# Side-chain substitutions in a minibinder against peroxynitrite isomerase

The starting design is a 70-residue minibinder that lays two helices across the strands and adjoining loops of peroxynitrite isomerase from Actinomycetes.

Target sequence: MELHDDVAPYAFLLGTWTGPGRGHYPTIEPFTYTETLTFAALPGKPFLRLEQRTASPEGRPMHTEVGFLRFPGAHGVELVLAQPTGQTELLEGESSADRRTLTLASTSVARTATAKRVDATERVYTLDEAGTRLRTLFRMAAVGEDMTDHLHSDLIKEER

Starting design: SQAPYEAFKYMLRNAFRFYKQQLKKLLEDKGGEATPEDFMKVYRSYLNNVKSVKQTYKDMLAAEAAEKAQ

Co-folded model of the target and the binder:
């Protein structure tokens, strides 16, 4: 596949990553899940499509989100996301010097009239040194709660 | 590696940016009716965010150390 120059340095993300995760937040009981996170490119396009799904340990669908990653400049990272719970996130951030860690923070979180308010989010994607595991961190400030860790996932890339 | 420290710096900068936004929102919402407790609540939220960012950094360092020990 022809990869745009903006995307090529991040080709390691391409494919489907699956693994366990855990959630906690001051207002809810701790829980666990299985996550599937997919990054896909389009030939010659300067962005990646992102799709995330989670399921309970019993296999029940829990959450999903869809969006696009953009890579402006040498280490710029941008993410736009939509959630079926009625929120959208605009995030900006940067990659580490080796590009194996992407750190993003919301510049805007919008919602539909009936959706719950989320004030701010942060997202970190970390590829391990061996290149075989992708850790994800989602941090959130929601109504009444300070910014803190909410979801952690440990993923491995599925074989083709 | 420097990646945990780079992430920490970005999140710390964002914590302060978010604090400024919340102060602005408080003043827009309440104006002259904002109380000292309203301001202190926003400030405590910022301090808690900073504390959380420091913990996240520590966790990232621990994760890197665990990977190298394997």

On helix 1 of the binder, A7, Y10 and N14 cover the target surface around T103 and A105, flanked by E6 and F18. Helix 2 makes mostly polar contacts, with target R135, R139, D146 and D149. Every residue numbered above 70 belongs to the target, and all others named here are the binder's.

All structures and outcomes come from computational prediction, not measurement. Each step is compared with the parent sequence, the best design so far.

## E6K/F18W

The E6K/F18W binder is predicted to bind far more weakly than the parent sequence. E6 normally rests on target S96 and hydrogen-bonds to the A97 backbone, while F18 lies against D119, A120 and A141. The variant cannot be placed reliably, and neither substitution can be blamed alone.

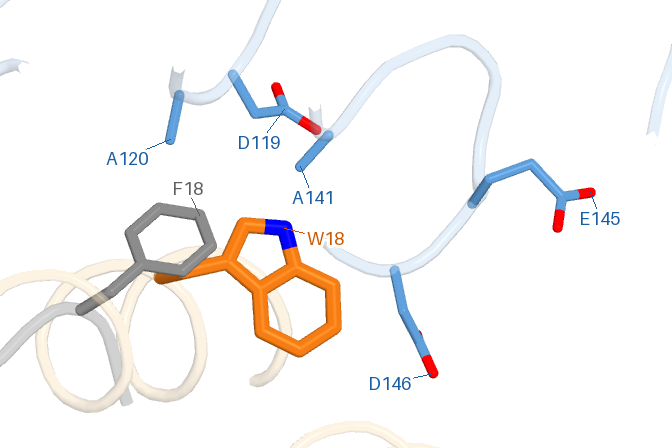
F18W near target D119, A120 and A141, with the old side chain gray, the new one orange and target residues blue. Throughout, dashed lines are the polar contacts of just the one model drawn; only those that persist from model to model count as bonds in the text.

## A7K

In the A7K variant, the modelled hold on the target is far weaker. A7 sits against target T103, and with lysine no dependable binding arrangement emerges. A long, charged side chain probably cannot fit where a methyl group does.

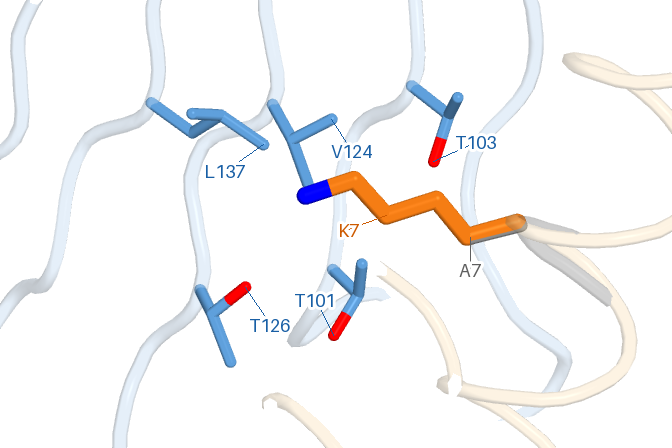
A7K laid onto the earlier design's pose, near target T101, T103 and V124.

## E6R/M11F

The E6R/M11F variant is expected to bind worse. R6 trades the loop contacts at target S96 and A97 for a salt bridge with E94, which binder R13 loses. F11 presses on T103, E122, V124 and R139, which methionine only grazes, while binder M60 leaves V124. New contacts can come at the expense of old ones.

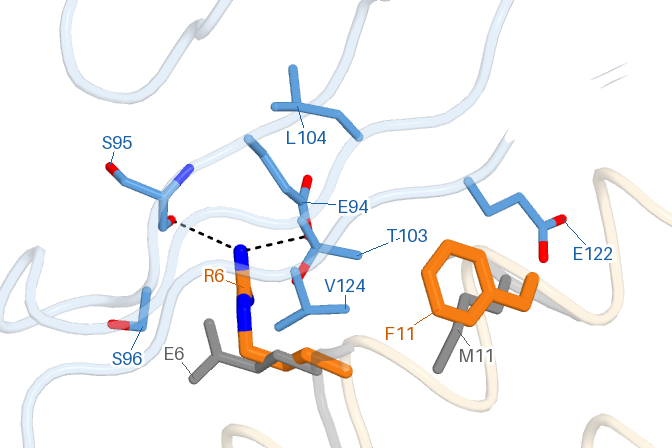
M11F and E6R with target E94, S96, T103, E122 and V124.

## N14F/M40Q

N14F/M40Q favors predicted binding and becomes the parent sequence. N14 touches target A105 and hydrogen-bonds to E122, whereas F14 spreads over T103, L104, A105 and E122. Nearby, Y10 moves its hydrogen bond from the E92 backbone to E94, and F18 reaches M147.

A flat ring can bury a broad patch of sheet, which plausibly explains the gain. Position 40 makes no lasting contact either way, although this step does not separate the substitutions.

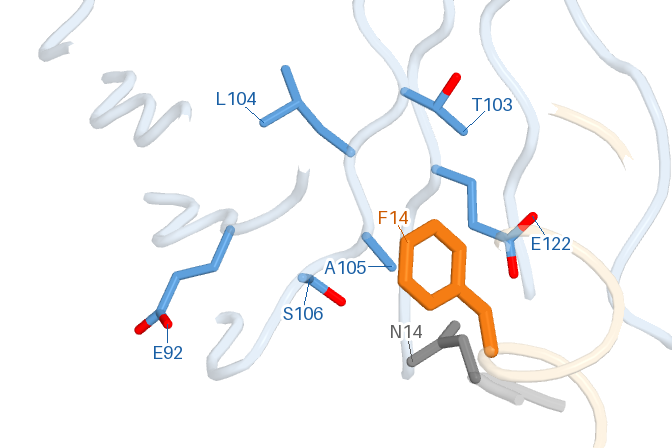
N14F beside target T103, L104, A105 and E122.

## F18I

Computed binding after F18I is weaker. F18 covers target D119, A120, A141 and M147, but isoleucine only brushes E122 and M147. Both are hydrophobic, so the ring's reach and shape seem to matter.

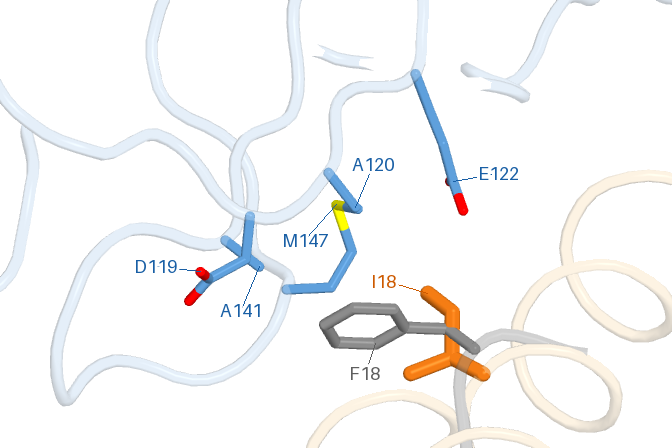
F18I among target D119, A120, A141 and M147.

## A3Y

Under A3Y, the interface is predicted to weaken. Alanine hardly reaches the target, while tyrosine lies against T101 and T126. Farther along the helix, F18 loses M147. The added bulk may shift the binder, but the contacts give no clear explanation.

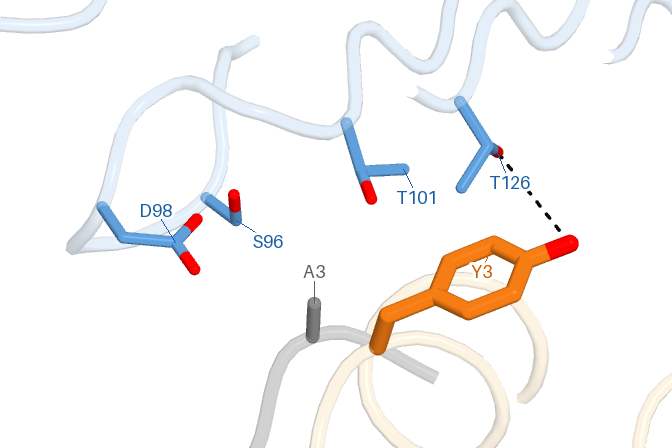
A3Y near target S96, D98, T101 and T126.

## V53W

The V53W binder is expected to bind far more weakly than the parent sequence. Valine just skims target R139, whereas tryptophan contacts V124 and R139 and hydrogen-bonds to E122. Meanwhile, Y10 loses its hydrogen bond to E94, F14 leaves T103 and F18 leaves M147. The large indole on helix 2 may push helix 1 out of position.

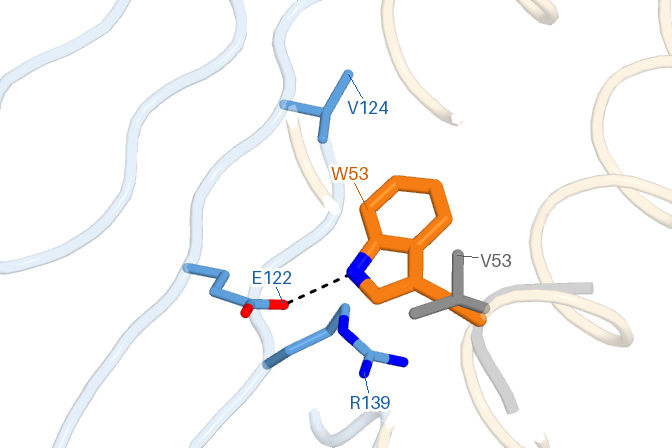
V53W with target E122, V124 and R139.

## F14L

In the F14L variant, the predicted hold is far weaker. Leucine keeps target A105 and E122 but gives up T103 and L104, and Y10 loses its hydrogen bond to E94. This supports the idea that the ring's broad coverage matters.

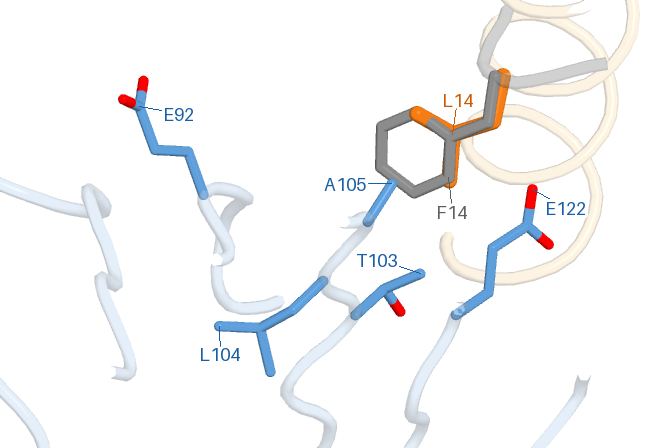
F14L beside target T103, L104, A105 and E122.

## N49D

The N49D variant is computed to bind far worse. N49 hydrogen-bonds to target R139 and leans on M147, while the variant has no trustworthy placement. Aspartate might look like a good partner for arginine, but target D146 is also near, and repulsion or the cost of burying a charge may dominate.

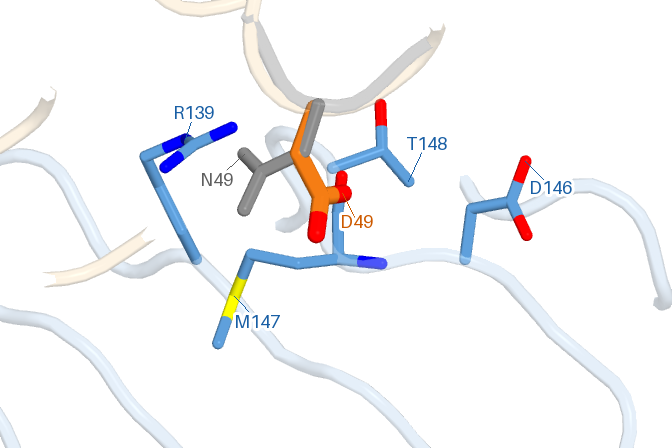
N49D laid onto the earlier design's pose, near target R139, D146 and M147.

## E67D

E67D favors modelled binding and is carried forward with N14F/M40Q. Glutamate forms a salt bridge with target R135, and aspartate pairs with both R133 and R135. Either acid lies near the like-charged D128. The shorter side chain appears to position the same charge more usefully.

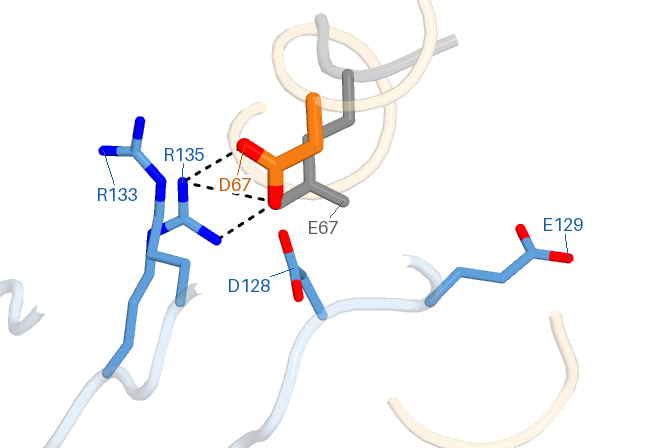
E67D with target D128, R133 and R135.

## R17E/K68Y

Predicted binding after R17E/K68Y is far weaker. R17 has only glancing contact with target A105 and S106, as K68 does with E129. Neither replacement engages the target, and A7 loses T103. These small changes hardly explain the drop, though making the binder more negative may be costly against an acidic target.

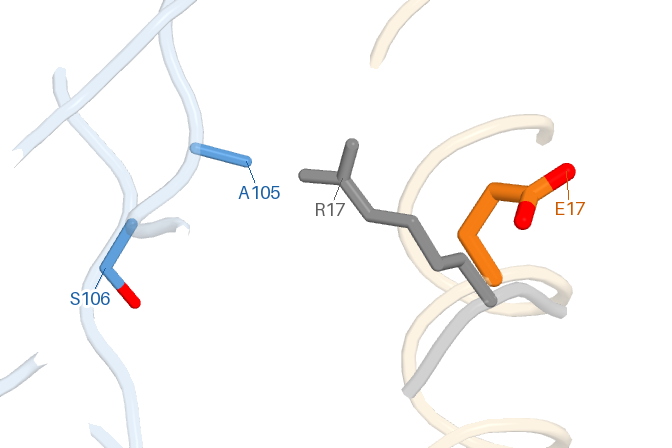
R17E near target A105 and S106.

## F14Q

Under F14Q, the modelled interface becomes weaker. Of the target patch beneath the ring, glutamine retains only A105. Y10 regains L104 and the E92 backbone, and R13 pairs with E94, but these apparently cannot replace the lost packing.

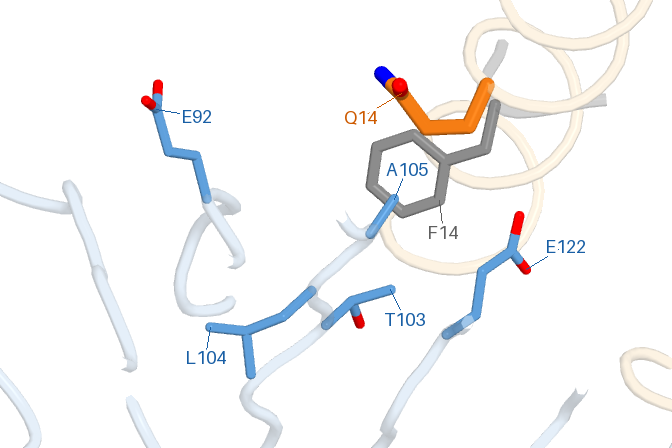
F14Q beside target T103, L104, A105 and E122.

## Y10L

The Y10L binder is predicted to bind more strongly, and the substitution joins the parent sequence. Leucine stays against target E94 and T103 without tyrosine's hydrogen bond to E94. A7 leaves T103, while M11 gains R139 and T56 gains L137. A smaller side chain may let the helices settle better, and a hydrogen bond that competes with water can be worth little.

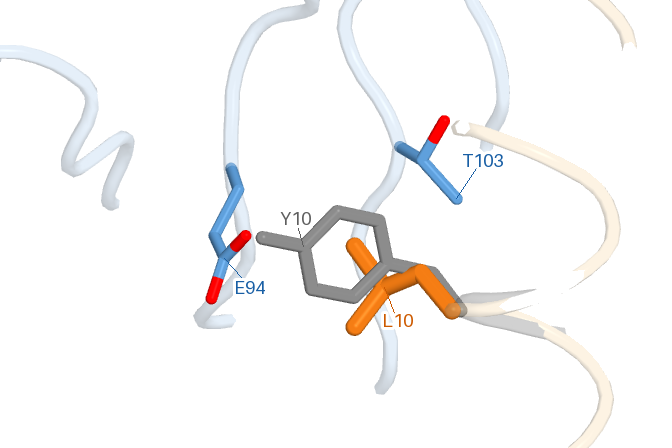
Y10L with target E94 and T103.

## R13S

In the R13S variant, the expected hold is about unchanged, so the parent sequence stays. R13 only grazes target E94 at this point, and serine makes no persistent contact. T56 loses L137 at little apparent cost.

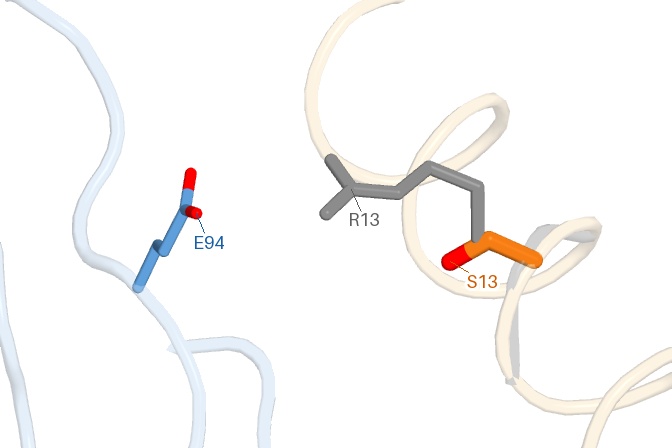
R13S near target E94.

## F14L/F18R

The F14L/F18R variant is predicted to bind far worse. L14 loses target L104 while picking up E122, and R18 keeps M147 but abandons A120 and A141. E6 also loses its loop contacts. F14L is damaging alone in an earlier parent sequence, so arginine's share is uncertain.

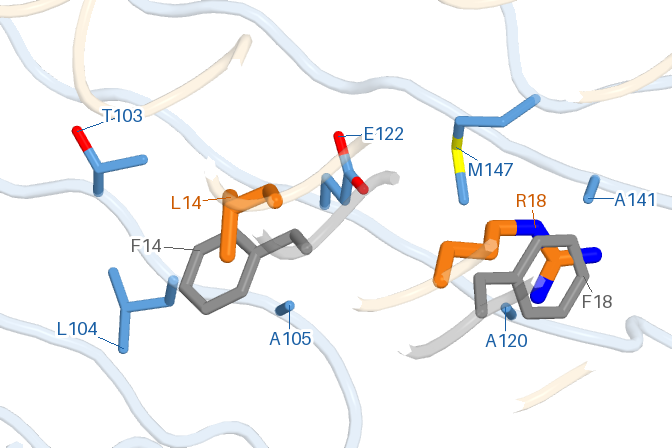
F14L and F18R with target L104, A120, A141 and M147.

## N49S

N49S disfavors computed binding. Asparagine hydrogen-bonds to target R139 and rests against M147, but serine scarcely reaches either. Although also polar, it is probably too short for the job.

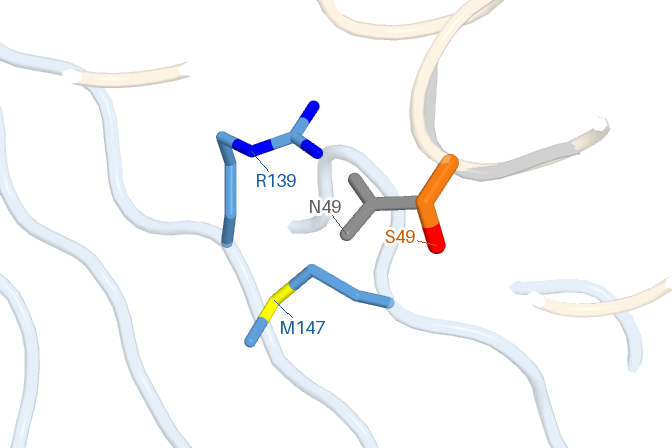
N49S with target R139 and M147.

## F16K/D59N

Modelled binding after F16K/D59N is about the same, and the pair is not kept. Neither position has a stable target contact before or after, which fits their tolerance of altered charge. T56 again loses target L137.

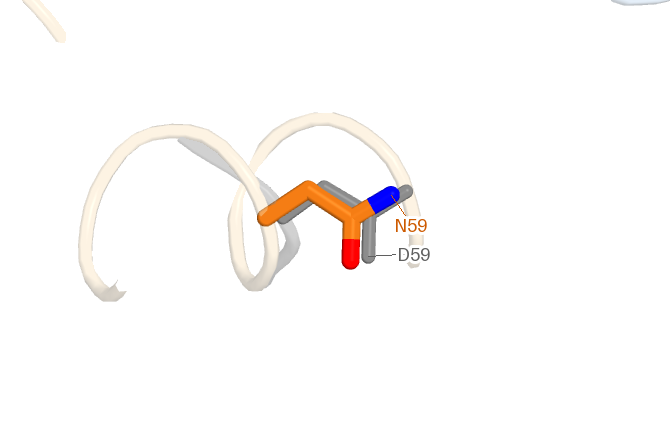
D59N, with no target residue close enough to draw.

## R13P/F14I

Under R13P/F14I, the interface is expected to become far weaker. I14 contacts target A105 and E122 but misses T103 and L104, and P13 loses arginine's faint contact with E94. E6 loses its bond to A97, and F18 leaves A141. Proline may distort helix 1, but its effect cannot be separated from losing the ring.

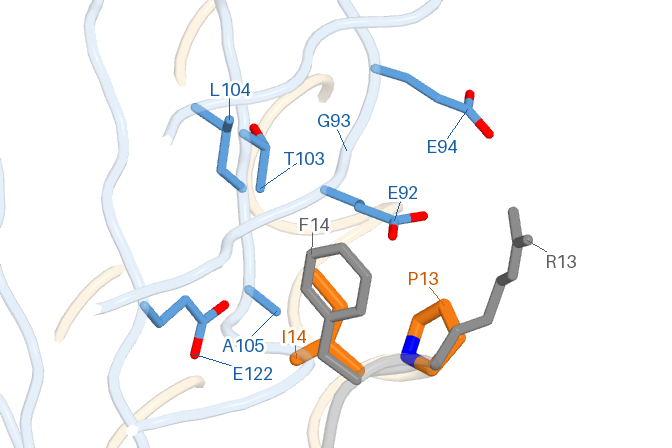
F14I and R13P near target E94, T103, L104 and A105.

## A63I

The A63I binder is predicted to bind about as strongly as the parent sequence, which is retained. Both side chains lie against target R135, so the extra bulk finds no new partner, and T56 slips off L137.

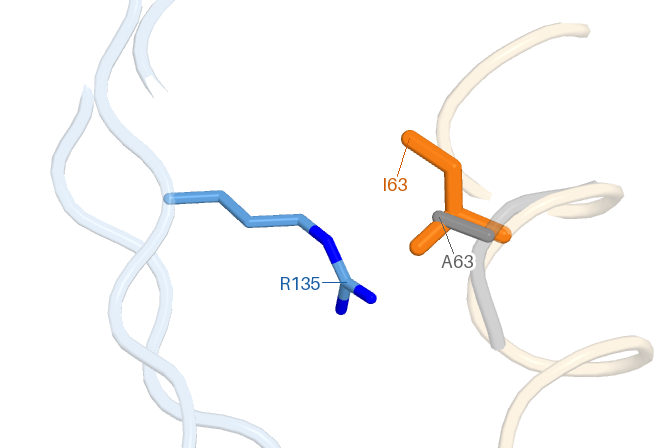
A63I beside target R135.

## What this target wants from a binder

The best design in the series carries Y10L/N14F/M40Q/E67D and is predicted to bind far better than the start, with a confidently modelled interface.

Final design: SQAPYEAFKLMLRFAFRFYKQQLKKLLEDKGGEATPEDFQKVYRSYLNNVKSVKQTYKDMLAAEAADKAQ

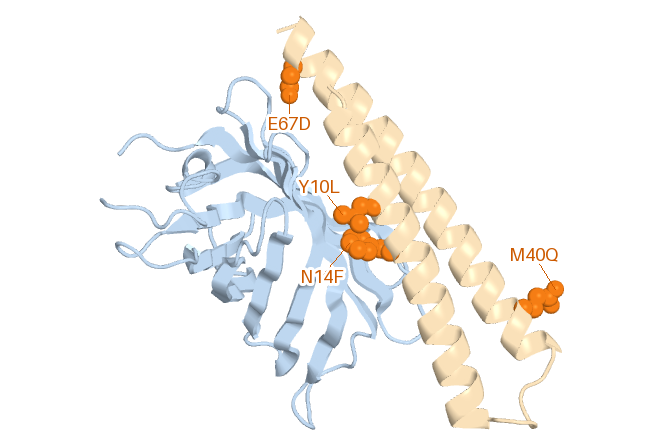
The final complex, with the target pale blue, the binder pale orange and side chains that differ from the start as orange spheres.

On helix 1, the predictions favor hydrophobic side chains of particular shapes. Phenylalanine suits position 14, over target T103, L104 and A105, and position 18, over A120, A141 and M147. Leucine is preferred to tyrosine at 10. M11 adds packing on V124 and R139, and E6 holds the loop at S96 and A97.

On helix 2, they favor well-placed polar groups: asparagine at 49 for target R139 and M147, and aspartate at 67 beside R135. S45 and N48 hydrogen-bond to D146, and S52 to R139, though these positions are not varied.

The predictions tolerate R13S, F16K/D59N and A63I. They argue against bulky residues at 3, 7 and 53, replacing the rings at 14 or 18, aspartate or serine at 49, and the pairs E6R/M11F and R17E/K68Y.